Biochemist: One glutamate on a target helix is ringed by binder side chains. It belongs to the bacterial Bkd operon transcriptional regulator, here paired with a 78-residue minibinder.

Target: MDNIDKKIIKELQLNARISNEELAEKVNLSASPCLRRVRKLESSGVLTGYTAVVDQVLCGLGMNVFLSVRLEKPDKQIMKNFEQAVSELDEVLECYLMTGSRDYLLKVVSNDLKSYEVFIRDKFSNLPGISSIESSFAFGHVKQQQFMPI

Starting binder: RSIREERVEAAEELFEMLAEVRDEAAKRRFMRELNGLLSAFLQASFRGTDDTNRPGFERIRRDLEELRRRIEEARRRQ

Predicted starting complex, target first:
Amino acid sequence: MDNIDKKIIKELQLNARISNEELAEKVNLSASPCLRRVRKLESSGVLTGYTAVVDQVLCGLGMNVFLSVRLEKPDKQIMKNFEQAVSELDEVLECYLMTGSRDYLLKVVSNDLKSYEVFIRDKFSNLPGISSIESSFAFGHVKQQQFMPI
Amino acid sequence: RSIREERVEAAEELFEMLAEVRDEAAKRRFMRELNGLLSAFLQASFRGTDDTNRPGFERIRRDLEELRRRIEEARRRQ
């Protein structure tokens, strides 16, 4: 991956609906070699896909909660079962294996506090191997960046 | 209306009241206290606590009411 490819990725991260002609101009290529580079980035898996970016509040999911999880014991099977079950929960946008005092950190979205309590009680409580949880409520974003700074 | 629903509603009201506190240091302290009470409540809800943990839910109710009074007093003084 060379510097031209990096420019292409940067421009596509800013506007994935950019025309190939406009993209080629921005990276100082003609249309044909620009398109070939984009296709190669797609086929190689560097570009994994394209998607819409949405406003959480306007979509009714404006509450962000960071949920810390501690498991009962450090066991590969317990971890695998927990991770598999979490992957099925649409309310969980991200789940990280942590190196600190907690085993996992999850980013959960919800409409409001009532919906979050119902999620914890009715869905999250069914997950295997959990010793304790801790919820931290996020009051907006100081910074929210979508692009990778390559 | 369940005890869980009452606690959620009370906590939501406190978040709204905190928006009116102009002293940022006080607001931050109140937010930390509220988060602690909410996290304890959600841990209890996660465990599916039954009637045997009723004293725990009542303590959370009393602590939320006391926090409410302290937020109201701070707002009045500004």

Structural biologist: That is E117. Every structure and binding effect we discuss is inferred by computation rather than observed. Residues we number above 100 are the target's, and the rest are the binder's. Each variant is compared with the parent sequence, the best design so far.

Biochemist: In binder helix 1, E5 grazes K114, while E12 rests on L113 and hydrogen-bonds to its backbone, near D112. How does predicted affinity change with E5->I + E12->K?

Structural biologist: It falls. I5 has no steady contact and K12 only brushes L113. The lost hydrogen bond may outweigh relieving repulsion from D112, though the two substitutions cannot be separated.

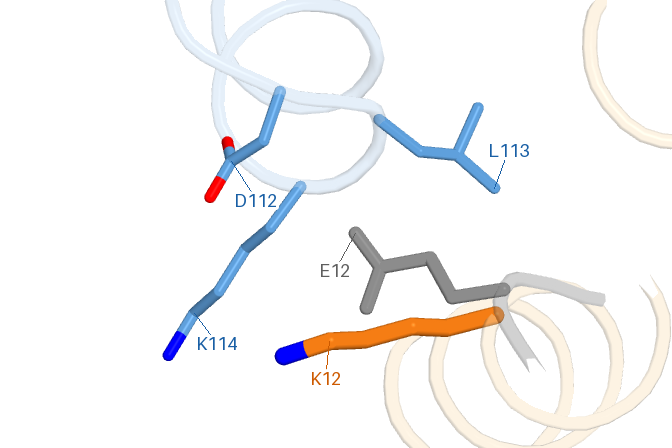
E12->K beside D112, L113 and K114, with the old side chain gray, the new one orange and target residues blue. Throughout, dashed lines are the polar contacts of just the one model drawn; only those that persist from model to model count as bonds in the text.

Biochemist: R4, in helix 1, lies against E117 and R121, forming a salt bridge with E117. Should I worry about R4->D?

Structural biologist: No, predicted binding stays about the same. D4 loses the bridge and trades repulsion from R121 for repulsion from E117. A new hydrogen bond from E12 to the K114 backbone may compensate.

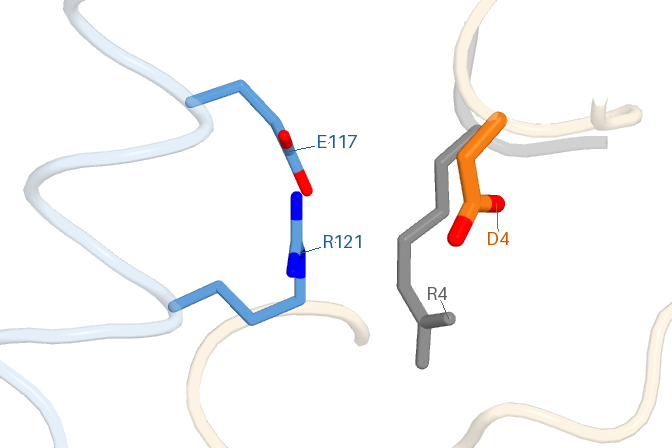
R4->D beside target E117 and R121.

Biochemist: F46, in helix 2, nestles among I120, F124, S125, I130 and I133. Does F46->Q enhance binding?

Structural biologist: No, predicted binding is diminished. Glutamine keeps those neighbors except I130, but its polar amide probably suits this largely hydrophobic pocket less than an aromatic ring does.

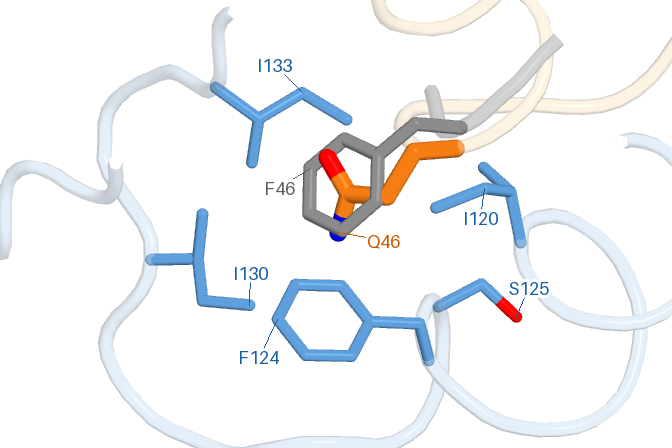
F46->Q among target I120, F124, S125, I130 and I133.

Biochemist: S39, in helix 2, hydrogen-bonds to the backbone of S135 on a target strand. How does S39->L look?

Structural biologist: Poor, as modelled binding deteriorates. Leucine touches E134 but cannot make that bond. Although F15 gains contact with L113, N35 loses its bond to F137 and Q43 leaves S132. The added bulk probably disturbs the fit along the strand.

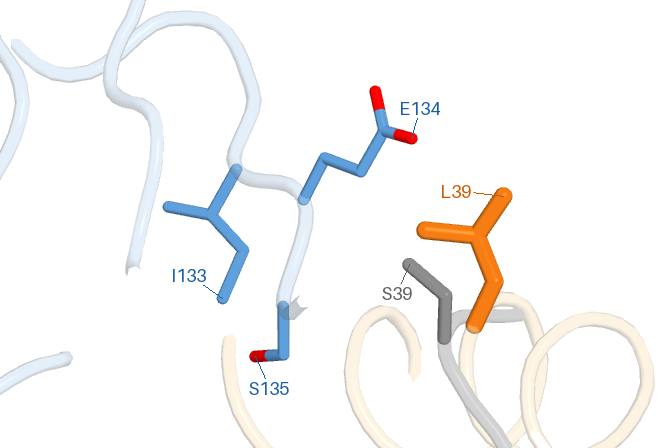
S39->L beside target I133, E134 and S135.

Biochemist: One turn earlier, N35 hydrogen-bonds to the backbones of S135 and F137. What does N35->S do to predicted affinity?

Structural biologist: It holds steady. The shorter serine only skims both residues, suggesting that those bonds contribute little net strength.

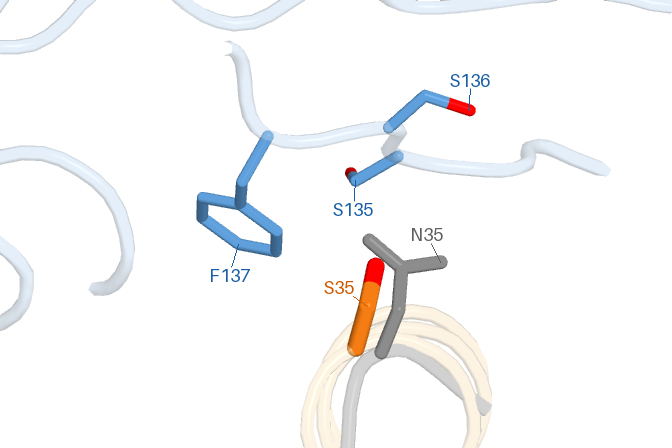
N35->S beside target S135, S136 and F137.

Biochemist: M31, in helix 2, leans on F139, while F57, in helix 3, has no steady target contact. Is M31->Q + F57->N cause for concern?

Structural biologist: No, it is expected to enhance binding, and this becomes the parent sequence. Q31 still meets F139, and N57 has no steady contact. E12 gains a bond to the K114 backbone, and D50 now sits near the like-charged E117. These contacts do not clearly explain the gain, and neither substitution can be credited alone.

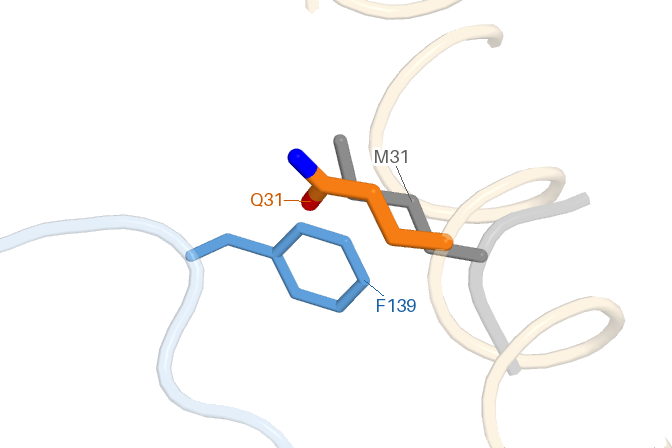
M31->Q beside target F139.

Biochemist: E12 now hydrogen-bonds to the backbones of both L113 and K114. Is binding enhanced by E12->L?

Structural biologist: No, it is predicted to be greatly diminished. Leucine touches L113 but loses both bonds. These target residues begin a helix, where exposed backbone NH groups probably suit a carboxylate much better than a branched hydrocarbon.

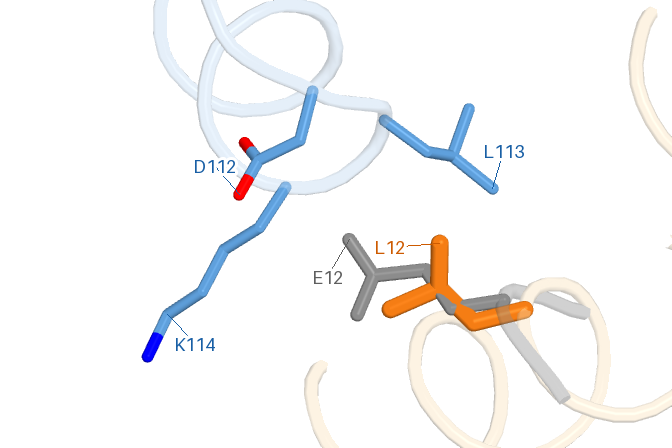
E12->L beside target D112, L113 and K114.

Biochemist: S45, in helix 2, sits against E117 and hydrogen-bonds to it and R121. How does S45->V look?

Structural biologist: Promising: predicted binding improves, and the substitution is kept. Valine gives up the hydrogen bonds but fits against E117, I120 and R121, while F46 loses contact with I120. Covering I120 and the carbon stems of the charged residues probably repays the loss.

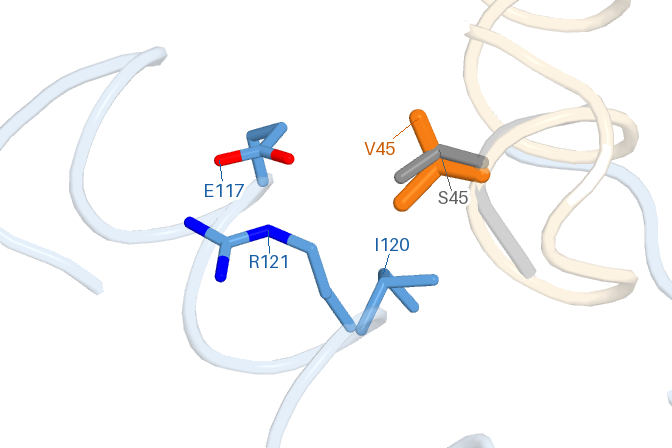
S45->V beside target E117, I120 and R121.

Biochemist: E12 still holds both backbone bonds. Describe the change in predicted affinity with E12->V.

Structural biologist: It falls. Valine contacts only L113, and F15 loses contact with F137. Like leucine, it is branched and cannot accept a hydrogen bond, which probably makes it a poor match for the helix end.

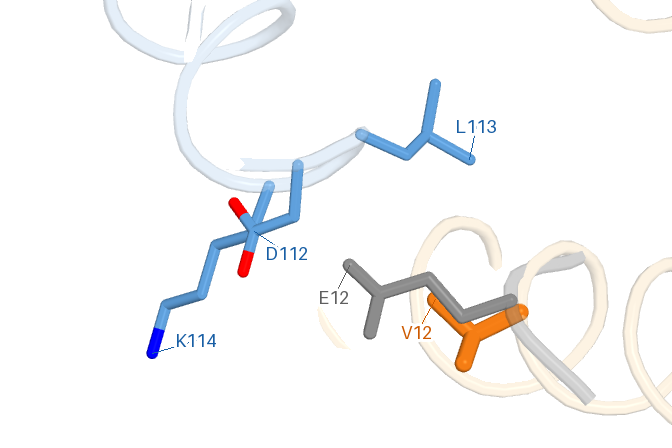
E12->V beside target D112, L113 and K114.

Biochemist: D50, in a binder loop, lies near E117. Should I worry about D50->A?

Structural biologist: No, binding is predicted to strengthen, so A50 joins the parent sequence. Alanine has no steady target contact, and E12 loses its bond to L113. The likely benefit is removing repulsion between two negative charges.

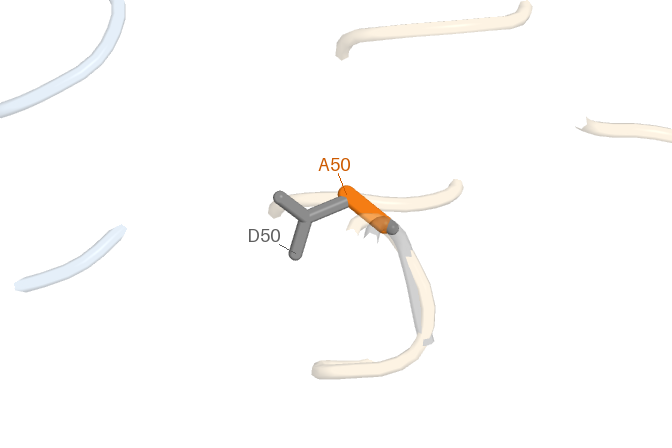
D50->A, with no target residue close enough to be drawn.

Biochemist: R47, in helix 2, hydrogen-bonds to the S131 backbone. Does R47->L enhance binding?

Structural biologist: No, predicted binding is essentially unaltered. Leucine makes no lasting contact, so that bond appears dispensable.

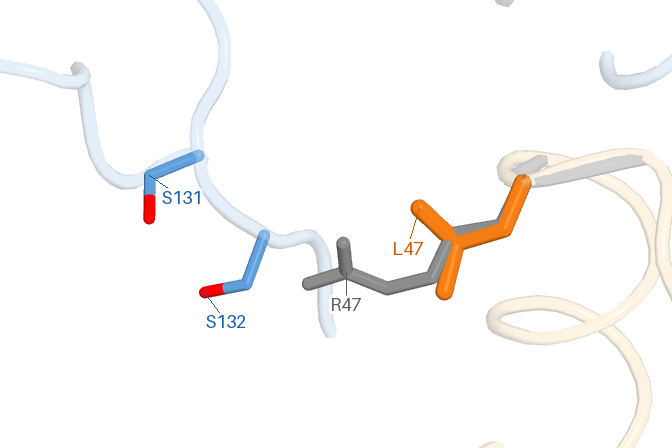
R47->L beside target S131 and S132.

Biochemist: Q43, on the same helix, touches S132 and hydrogen-bonds to the I133 backbone. How does Q43->R look?

Structural biologist: Unremarkable, with modelled binding about unchanged. Arginine merely grazes I133 and E134, while F46 regains I120, perhaps offsetting the lost bond.

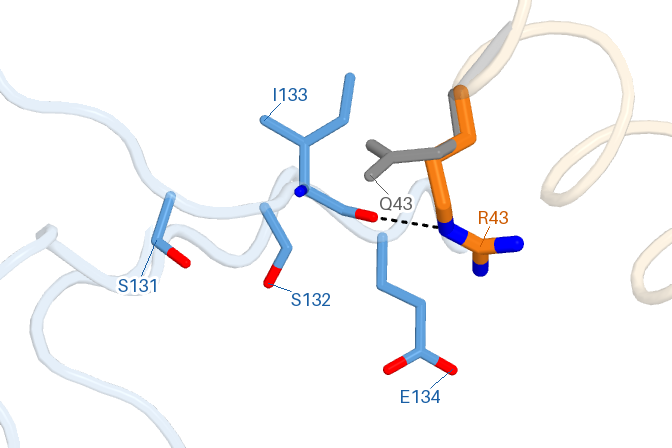
Q43->R beside target S131, S132, I133 and E134.

Biochemist: E12, still near D112 and against L113, now bonds only to the K114 backbone. How does predicted affinity respond to E12->M?

Structural biologist: It holds steady. Methionine lies along D112, L113 and K114. Its flexible, uncharged chain may make up for the bond through broader packing than leucine or valine achieves, though the parent sequence also differs here.

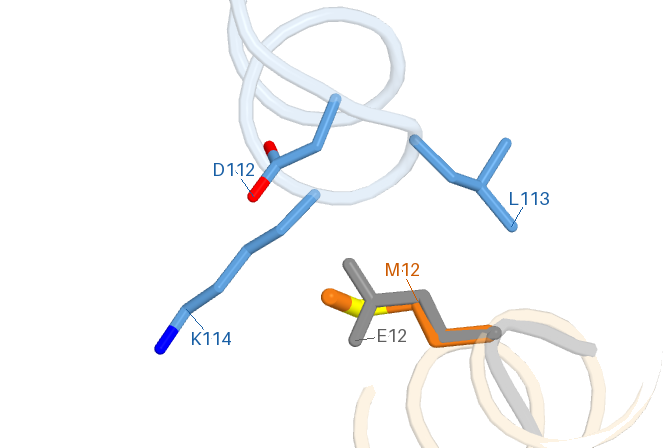
E12->M beside target D112, L113 and K114.

Biochemist: V8, in helix 1, contacts L113, K114 and E117. Any reason for concern with V8->I?

Structural biologist: No, it is predicted to leave binding much as it is. Isoleucine meets the same residues, so the extra carbon seems tolerated without adding anything.

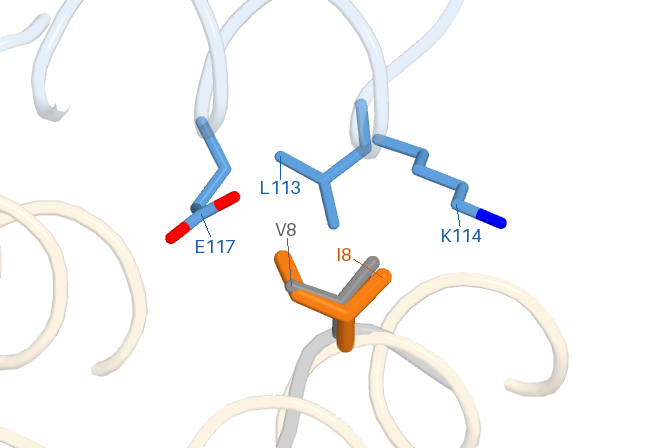
V8->I beside target L113, K114 and E117.

Biochemist: V45 sits against E117, I120 and R121. Is binding enhanced by V45->W?

Structural biologist: No, predicted binding drops sharply. Tryptophan touches only R121. F46 regains I120, but F41 leaves E117 and E12 loses its bond to K114. The ring is probably too large for valine's niche and unsettles both helices.

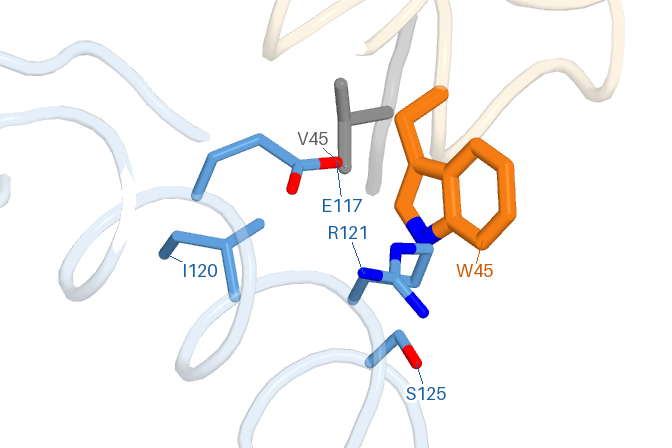
V45->W beside target E117, I120, R121 and S125.

Biochemist: S39 and R47 bond to the backbones of S135 and S131, respectively. How does S39->N + R47->E look?

Structural biologist: Poor, with computed binding worsening. N39 keeps the bond and presses against E134 and S135, while E47 has no steady contact. N35 loses both backbone bonds and Q43 leaves S132. The resemblance to S39->L suggests crowding at position 39, but E47 may also contribute.

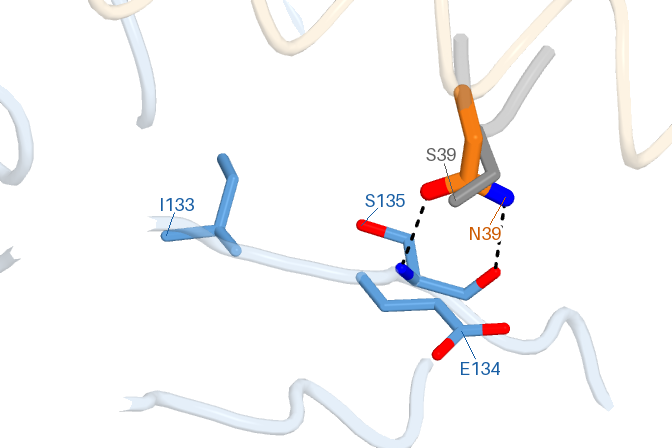
S39->N beside target I133, E134 and S135.

Biochemist: Which design is best overall?

Structural biologist: The one carrying M31->Q + S45->V + D50->A + F57->N. It is predicted to bind far better than the start, with a confidently modelled interface.

Its sequence: RSIREERVEAAEELFEMLAEVRDEAAKRRFQRELNGLLSAFLQAVFRGTADTNRPGNERIRRDLEELRRRIEEARRRQ

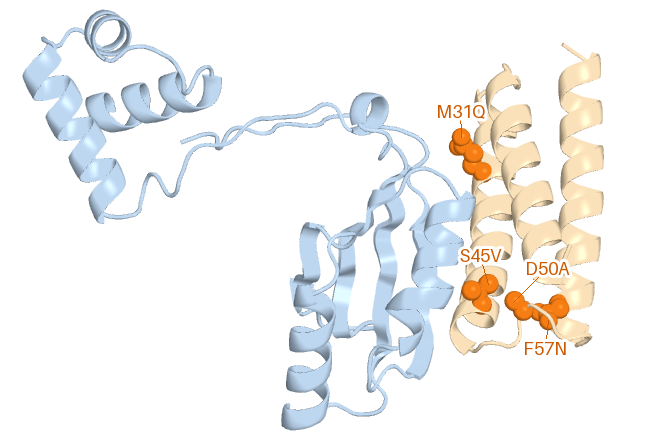
The final complex, with the target pale blue, the binder pale orange and side chains that differ from the start as orange spheres.

Biochemist: What does this target want from a binder?

Structural biologist: The predictions favor a hydrophobic face on helix 2, with compact valine at 45 against I120 and aromatic F46 in the pocket around F124. F15, L38 and L42 surround F137, though no variant tests them. Beside the target strand, they favor small serine at 39, while the hydrogen bonds from 35, 43 and 47 appear individually expendable. At 12, they favor glutamate bonding to the helix end, with methionine about as good, and position 8 takes valine or isoleucine. Q31 and N57 are supported only as a pair.

They argue against tryptophan's bulk at 45, larger side chains at 39, a polar amide at 46, branched hydrophobic residues at 12, and a negative charge at 50 near the target's E117.